The binder covers a largely helical surface of a 3-hydroxyacyl-CoA dehydrogenase family protein from Nisaea, where exposed hydrophobic side chains lie among aspartates, arginines and lysine. The binder itself is a miniprotein of 63 residues in four helices. Every complex described here is a computed model, and every outcome is a prediction rather than a measurement.

Target sequence: MPRPGARISLRPPGGKTPASYRPDGKKPVLVDRFTPGYVANRLQAAMTLEITRMLDEGWASAEAIDDSIKYSLALRMATMGALMKADFTGLDMTRRSLSNKMYTPPEVKGYSETLEGLIADGKMGVMNGSGYFDYGNMKPDELFRNRDIGLLKLKAAVETVETETPLGKRVTRRGG

Starting binder: MTYLELLELAKKYVGDEEKIYELQMKYYKENFGVDDDDAEFLVEMSGDRGIIYSAVEEYLKEQ

Structure prediction before any mutation:
């Protein structure tokens, strides 16, 4: 078997793929079987590069970064996604943002000084009681359970929003 | 079963993604009382299947 880092298949047999989950199941899914978890994983990889640069260069604390993600990005993404959000802003603004070339992506170094320091200190994550954050006296089972309960509550809330405040067309056709 | 007990059981099936998925589905259905749709959501959204598999394999390398 290949090493996990070299090749990953997360698709369950006869089940849904990680990136293709949708509540209604019948709507067109723009992610096909050749890219099931690929889109989400690729976006996460890009985000991780910038996050570790911010930490390594001291731009923001772990708390500030996660608060920004949770309260400035995730709520909009859960409501609109990134592309519908761009439709609300206006695509000429998206074009201008790309044209300005003001963002320089981080170098792909293959490591993070912040991460290496945490690992050297034994701060390996929830299972160890600390990682980027300190979990105090909360036990791993409690943390995992609370996480999963929270995810279920958010799923229900997103479904309610989609039902009560519908926003989108599925696909824009070109020409006639 | 607890989440830690799930991890211990998963060690027996390192490399068997289908079996680990079955164990996760069973865990969520039994411990949260949810249907298949919600269990599949938790398996997918937690991201733990890949992490569980990788962490168990990495742990075994260090032993």
């Amino acid at each position: 078997m290949p090493r996990p880092g070299a090749r990953i298949s997360l698709r369950p047999p006869g089940g849904k793929t990680p990136a293709s989950y949708r509540p209604d199941g019948k709507k067109p899914v723009l992610v096909d079987r050749f890219t099931p978890g690929y889109v989400a994983n690729r976006l996460q990889a890009a985000m991780t590069l910038e996050i570790t640069r911010m930490l390594d260069e001291g731009w923001a604390s772990a708390e500030a970064i996660d608060d920004s993600i949770k309260y400035s990005l995730a709520l909009r993404m859960a409501t609109m996604g990134a592309l519908m959000k761009a439709d609300f802003t206006g695509l000429d603004m998206t074009r201008r943002s790309l044209s300005n070339k003001m963002y320089t992506p981080p170098e792909v170094k293959g490591y993070s000084e912040t991460l290496e320091g945490l690992i050297a200190d034994g701060k390996m994550g929830v299972m160890n009681g600390s990682g980027y954050f300190d979990y105090g006296n909360m036990k791993p089972d409690e943390l995992f359970r609370n996480r999963d309960i929270g995810l279920l509550k958010l799923k229900a809330a997103v479904e309610t929003v989609e039902t009560e405040t519908p926003l989108g067309k599925r696909v824009t056709r070109r020409g006639g | 079963m607890t989440y830690l007990e799930l991890l211990e059981l998963a060690k027996k099936y390192v490399g068997d993604e289908e079996k680990i998925y079955e164990l996760q589905m069973k865990y969520y259905k039994e411990n949260f009382g949810v249907d298949d749709d919600d269990a599949e959501f938790l398996v997918e959204m937690s991201g733990d299947r890949g992490i569980i598999y990788s962490a168990v394999e990495e742990y075994l390398k260090e032993q």

Most of the covered surface runs from target D141 to K155, with M127 and the loop residues P12 and P13 alongside. Mutations are always in the binder, and residues numbered above 63 always belong to the target. Each trial starts from the best design so far, called the incumbent, and is compared with it.

## Trial 1: Positions 3 and 28

Y3→F + Y28→R scores above the starting design and becomes the incumbent. In helix 1, F3 lacks the tyrosine hydroxyl but still rests against target F144 and keeps the backbone hydrogen bond to D141. In helix 2, R28 replaces a hydrogen bond to target D148 with a salt bridge, although it also lies near the positive R147. The binder shifts, bringing its V34 against L152 and its M45 against L151. The charge pair and added packing plausibly help, but neither mutation is tested alone.

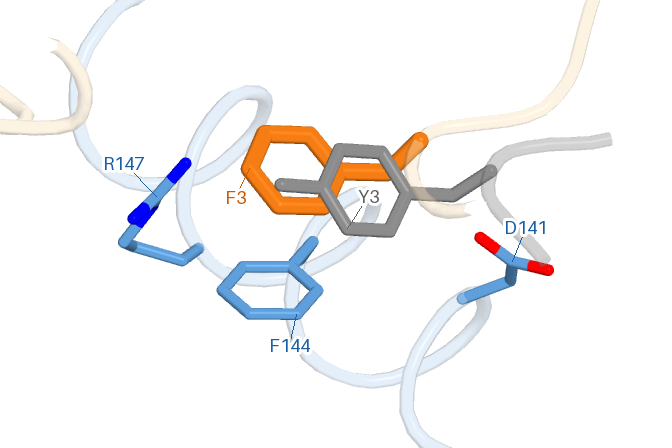
Y3→F beside target D141, F144 and R147, with the old side chain in gray, the new one in orange and target residues in blue. Throughout, dashed lines are the polar contacts of just the one model drawn; the text goes by what most predictions agree on, which may be fewer bonds.

## Trial 2: Position 4

L4→I leaves predicted affinity about the same, so the incumbent stays. Although the binder moves, isoleucine touches target M127 and D141 as leucine does and retains the backbone hydrogen bond to D141. The site seems indifferent to where this side chain branches.

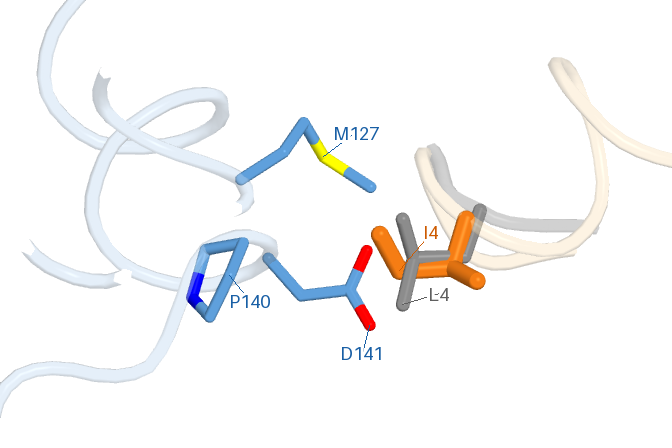
L4→I beside target M127, P140 and D141.

## Trial 3: Position 42

With L42→F, computed binding goes down sharply, and the mutation is discarded. L42, in helix 3, nestles against target D148, L151 and L152, whereas the phenylalanine variant cannot be placed reliably on the target. A likely explanation is that the larger, rigid ring does not fit the space that leucine fills.

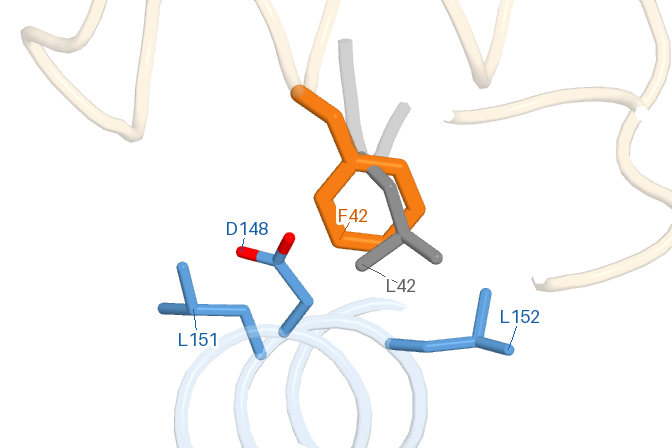
L42→F with target D148, L151 and L152.

## Trial 4: Positions 34 and 41

V34→Y + F41→Y scores far below the incumbent and is dropped. Before the change, the binder's loop residue V34 touches target L152, and F41 lies against L151 and K155. Afterward, the model finds no dependable binding arrangement. Extra bulk at 34 or a hydroxyl at 41 could each disturb this nonpolar packing, and the trial cannot distinguish them.

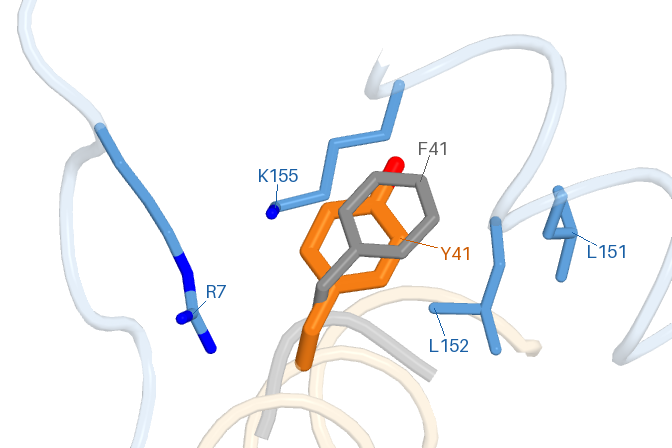
F41→Y with target R7, L151, L152 and K155.

## Trial 5: Position 51

Predicted affinity increases with I51→V, which is carried forward. This helix 4 residue touches target F144 both before and after, so the contacts do not explain the gain. The binder does shift, and the smaller side chain may let it settle more favorably.

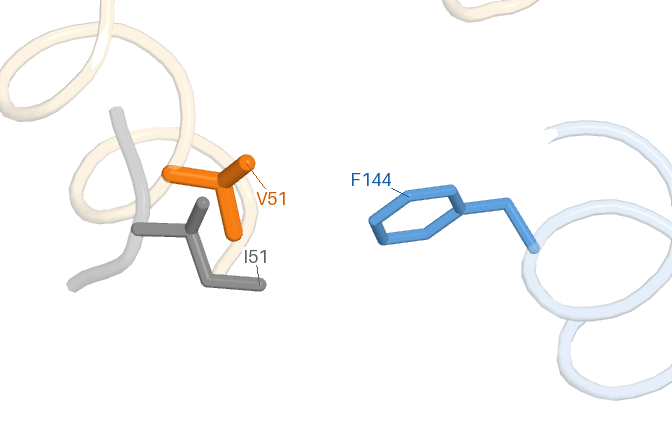
I51→V beside target F144.

## Trial 6: Positions 4 and 14

L4→S + V14→P is expected to enhance affinity, and both mutations join the incumbent. Serine gives up leucine's packing against target M127 and D141, but keeps the backbone hydrogen bond to D141 and adds a side-chain one. A small hydroxyl group is a natural partner for an exposed carboxylate.

As the binder moves, its T2 comes against D141, F3 loses its backbone bond to D141, and V51 leaves F144. Position 14 has no persistent target contact as either valine or proline. The serine bond is an attractive explanation, but proline could also contribute by restricting the binder's backbone.

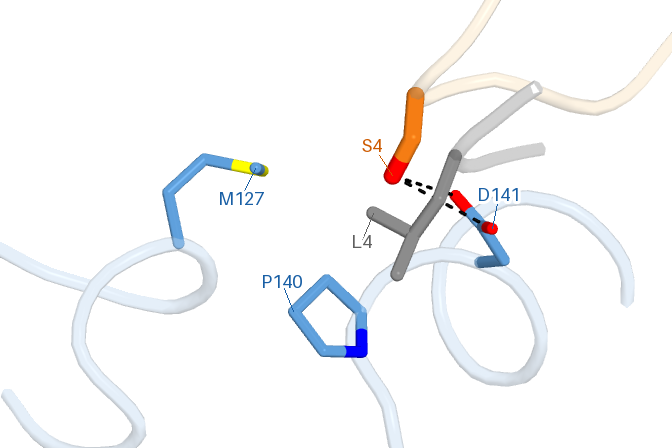
L4→S beside target M127, P140 and D141.

## Trial 7: Position 41

F41→E scores below the incumbent and is not kept. Glutamate still touches target K155 and now forms a salt bridge with it, but loses the ring's contact with L151 and sits near the negative E159. Binder D38 also ends up near E159 and loses its packing against L152, while V51 returns to F144. The new salt bridge apparently cannot repay the lost hydrophobic contact and added repulsion.

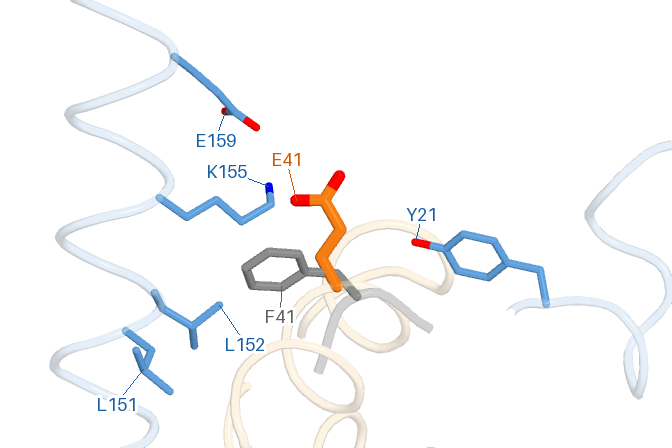
F41→E with target Y21, L151, L152, K155 and E159.

## Trial 8: Position 53

Computed binding is essentially unchanged by Y53→K, and the incumbent stands. Neither side chain at this helix 4 position holds a contact with the target, which probably explains why exchanging a ring for a positive charge matters so little.

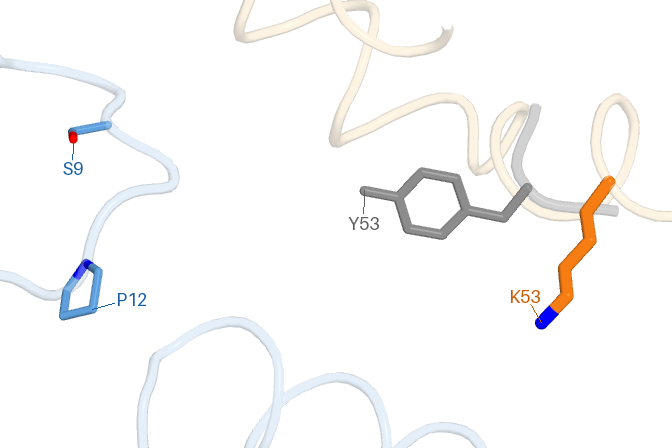
Y53→K with target S9 and P12.

## Trial 9: Position 47

G47→D scores about level with the incumbent and is set aside. This loop position has no lasting target contact in either form. Elsewhere, binder V51 gains packing against M127 and F144, T2 loses its packing against D141, and D48 moves away from the like charge of D148. These changes may be minor or may offset one another.

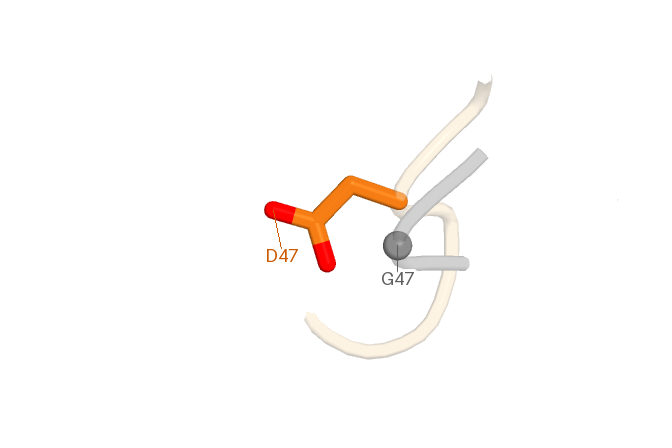
G47→D, with no target residue close enough to be drawn.

## Trial 10: Positions 53 and 56

Y53→K + V56→I makes no clear difference to predicted affinity, so neither mutation is adopted. Both positions are in helix 4, and neither engages the target consistently before or after. The result agrees with that of Y53→K alone.

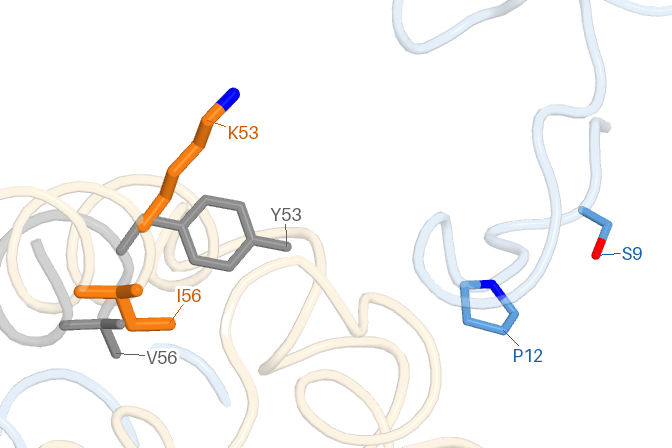
Y53→K + V56→I with target S9 and P12.

## Trial 11: Positions 17 and 37

With E17→D + D37→E, computed binding holds about steady and the incumbent remains. Shortening binder residue 17 removes a glancing contact with target P12 and P13. Binder D37 no longer has the salt bridge to K155 that it makes in the starting design, and the longer glutamate only brushes that lysine. V51 also regains F144. Both mutations preserve charge at the edge of the interface, where little seems to be at stake.

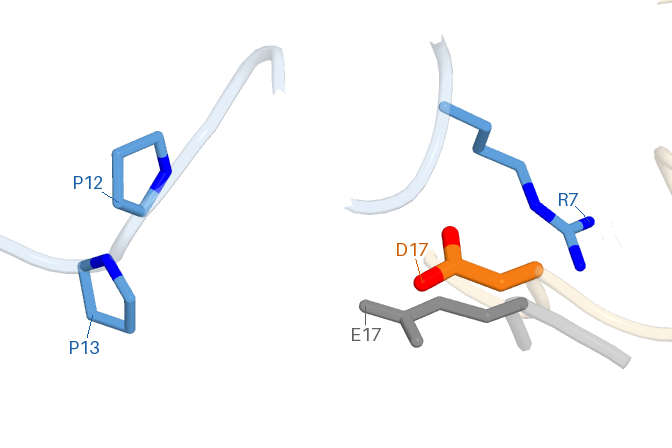
E17→D with target R7, P12 and P13.

## Trial 12: Position 56

V56→I alone scores on a par with the incumbent and is not retained. The slightly larger side chain still makes no stable contact with the target. Together with trials 8 and 10, this suggests that Y53→K and V56→I are each neutral, with neither masking a benefit from the other.

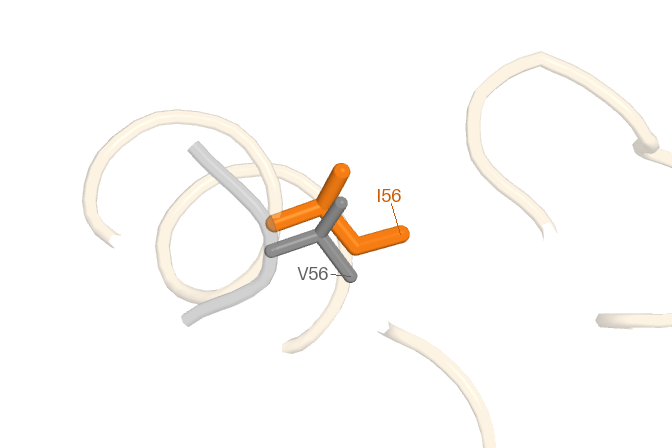
V56→I, with no target residue near enough to appear.

## Trial 13: Positions 37 and 56

Predicted affinity stays about the same with D37→E + V56→I, leaving the incumbent in place. In this model, binder E37 does form a salt bridge with target K155, but it also approaches the negative E159. Residue 56 again lacks a regular partner. Since E37 only grazes K155 in trial 11, the bridge may be marginal, and repulsion may offset it when it forms.

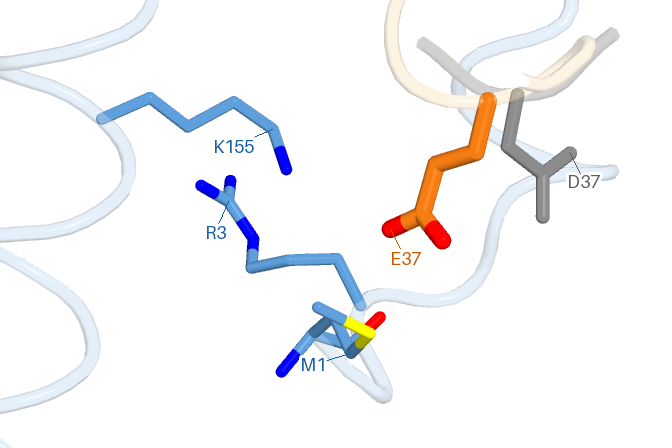
D37→E with target M1, R3 and K155.

## Trial 14: Positions 32 and 42

F32→M + L42→W is expected to reduce affinity greatly and is rejected. Binder F32 spans target R145, D148, I149 and L152, whereas methionine reaches only D148 and L152. Tryptophan at 42 keeps L151 and picks up K155, but loses D148 and L152.

In the shifted complex, binder D38 no longer packs against L152, nor F41 against L151, although binder Y27 gains a hydrogen bond to D148. Trial 3 suggests that a large ring at 42 could be damaging enough alone, but the thinner packing at 32 may add to the loss.

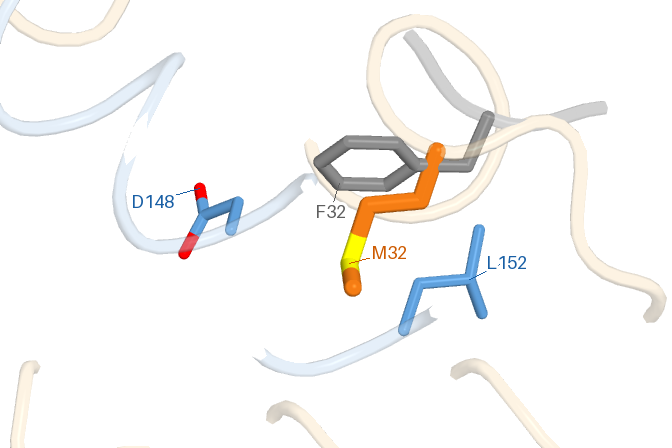
F32→M beside target D148 and L152, with the old binder laid onto the new pose.

## Trial 15: Positions 4 and 38

Computed binding goes down with S4→L + D38→E, so the incumbent is kept. Leucine recovers its packing against target M127 and D141, and binder F3 regains its backbone bond to D141, but the serine's side-chain hydrogen bond disappears. Glutamate at 38 still touches L152 yet loses the salt bridge to K155, despite having the same charge as aspartate. Either lost polar interaction could be responsible. A preference for serine would fit trial 6, though neither trial isolates it.

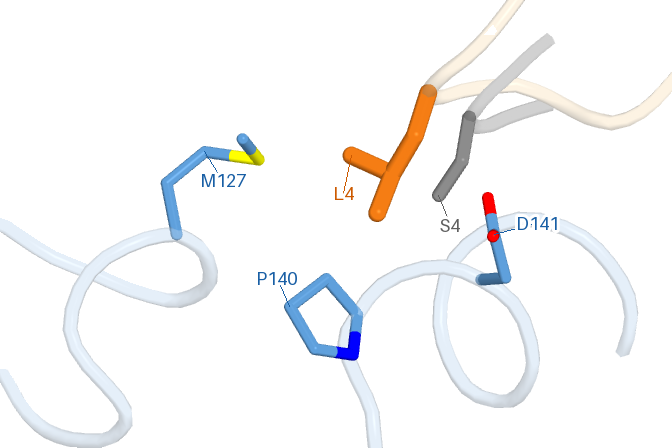
S4→L beside target M127, P140 and D141.

## Trial 16: Positions 44 and 46

Predicted affinity decreases steeply with E44→D + S46→K, and the pair is discarded. Residue 44 has no sustained target contact in either form. Binder S46 lightly touches R147, D148 and L151, while lysine instead grazes target G37 and N41. As the binder moves, F3 replaces T2 in packing against D141, V51 meets M127, and D48 draws away from D148.

These contacts do not readily explain so large a loss. A long, positive side chain may fit poorly beside R147, or aspartate, a poor helix former, may destabilize helix 3.

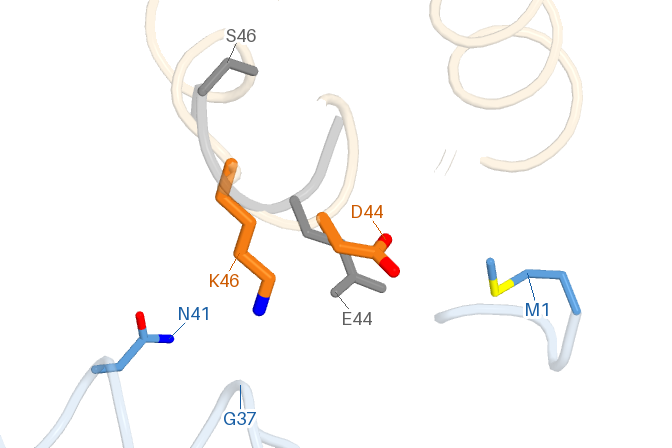
E44→D + S46→K with target M1, G37 and N41, the old binder laid onto the new pose.

## Trial 17: Positions 34 and 48

V34→L + D48→Y scores far below the incumbent and is dropped. In the incumbent, V34 touches target L152, while D48 rests against F144 and forms a salt bridge with R147, despite the nearby negative D148. The variant has no trustworthy placement on the target. Tyrosine cannot supply that salt bridge, but position 34 is also enlarged, as in trial 4, so either mutation may be at fault.

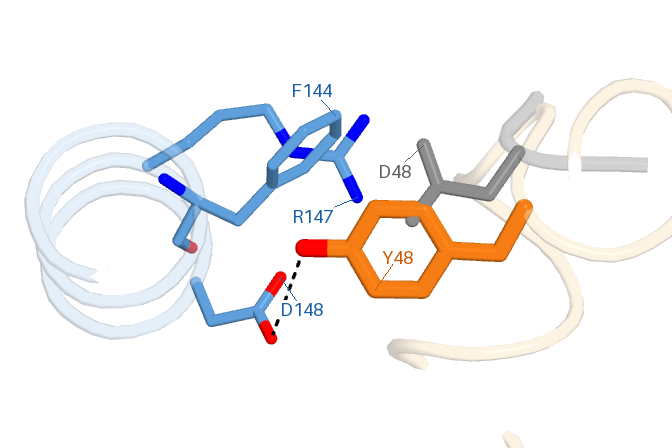
D48→Y with target F144, R147 and D148.

## The resulting design

The best design is the incumbent from trial 6, carrying Y3→F + L4→S + V14→P + Y28→R + I51→V. It scores far above the starting design, and its interface is predicted with confidence.

Final binder: MTFSELLELAKKYPGDEEKIYELQMKYRKENFGVDDDDAEFLVEMSGDRGVIYSAVEEYLKEQ

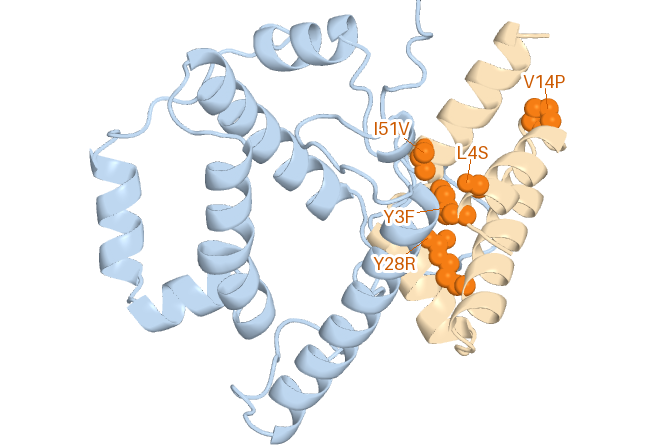
The whole final complex, with the target in pale blue, the binder in pale orange and side chains that differ from the start as orange spheres.

For this target, the predictions favor closely fitted hydrophobic side chains along the helix from F144 to K155. Binder F3 covers F144, and F32 spreads across R145, D148, I149 and L152, while V34, F41, L42 and M45 cover the patch formed by L151 and L152. Single mutations give the clearest evidence, favoring leucine over phenylalanine at 42, phenylalanine over glutamate at 41, and valine over isoleucine at 51.

Around this packing, the favored design gives the target's charged residues polar partners: serine at 4 for D141, arginine at 28 for D148, aspartate at 38 for K155, and aspartate at 48 for R147. These preferences are less certain because they rest on paired mutations. The substitutions tried at 17, 37, 47, 53 and 56 make little predicted difference.

The models argue against a large ring at 42 and against trading hydrophobic contact at 41 for a negative charge near E159. More tentatively, they disfavor extra bulk at 34 and a long, positive side chain at 46.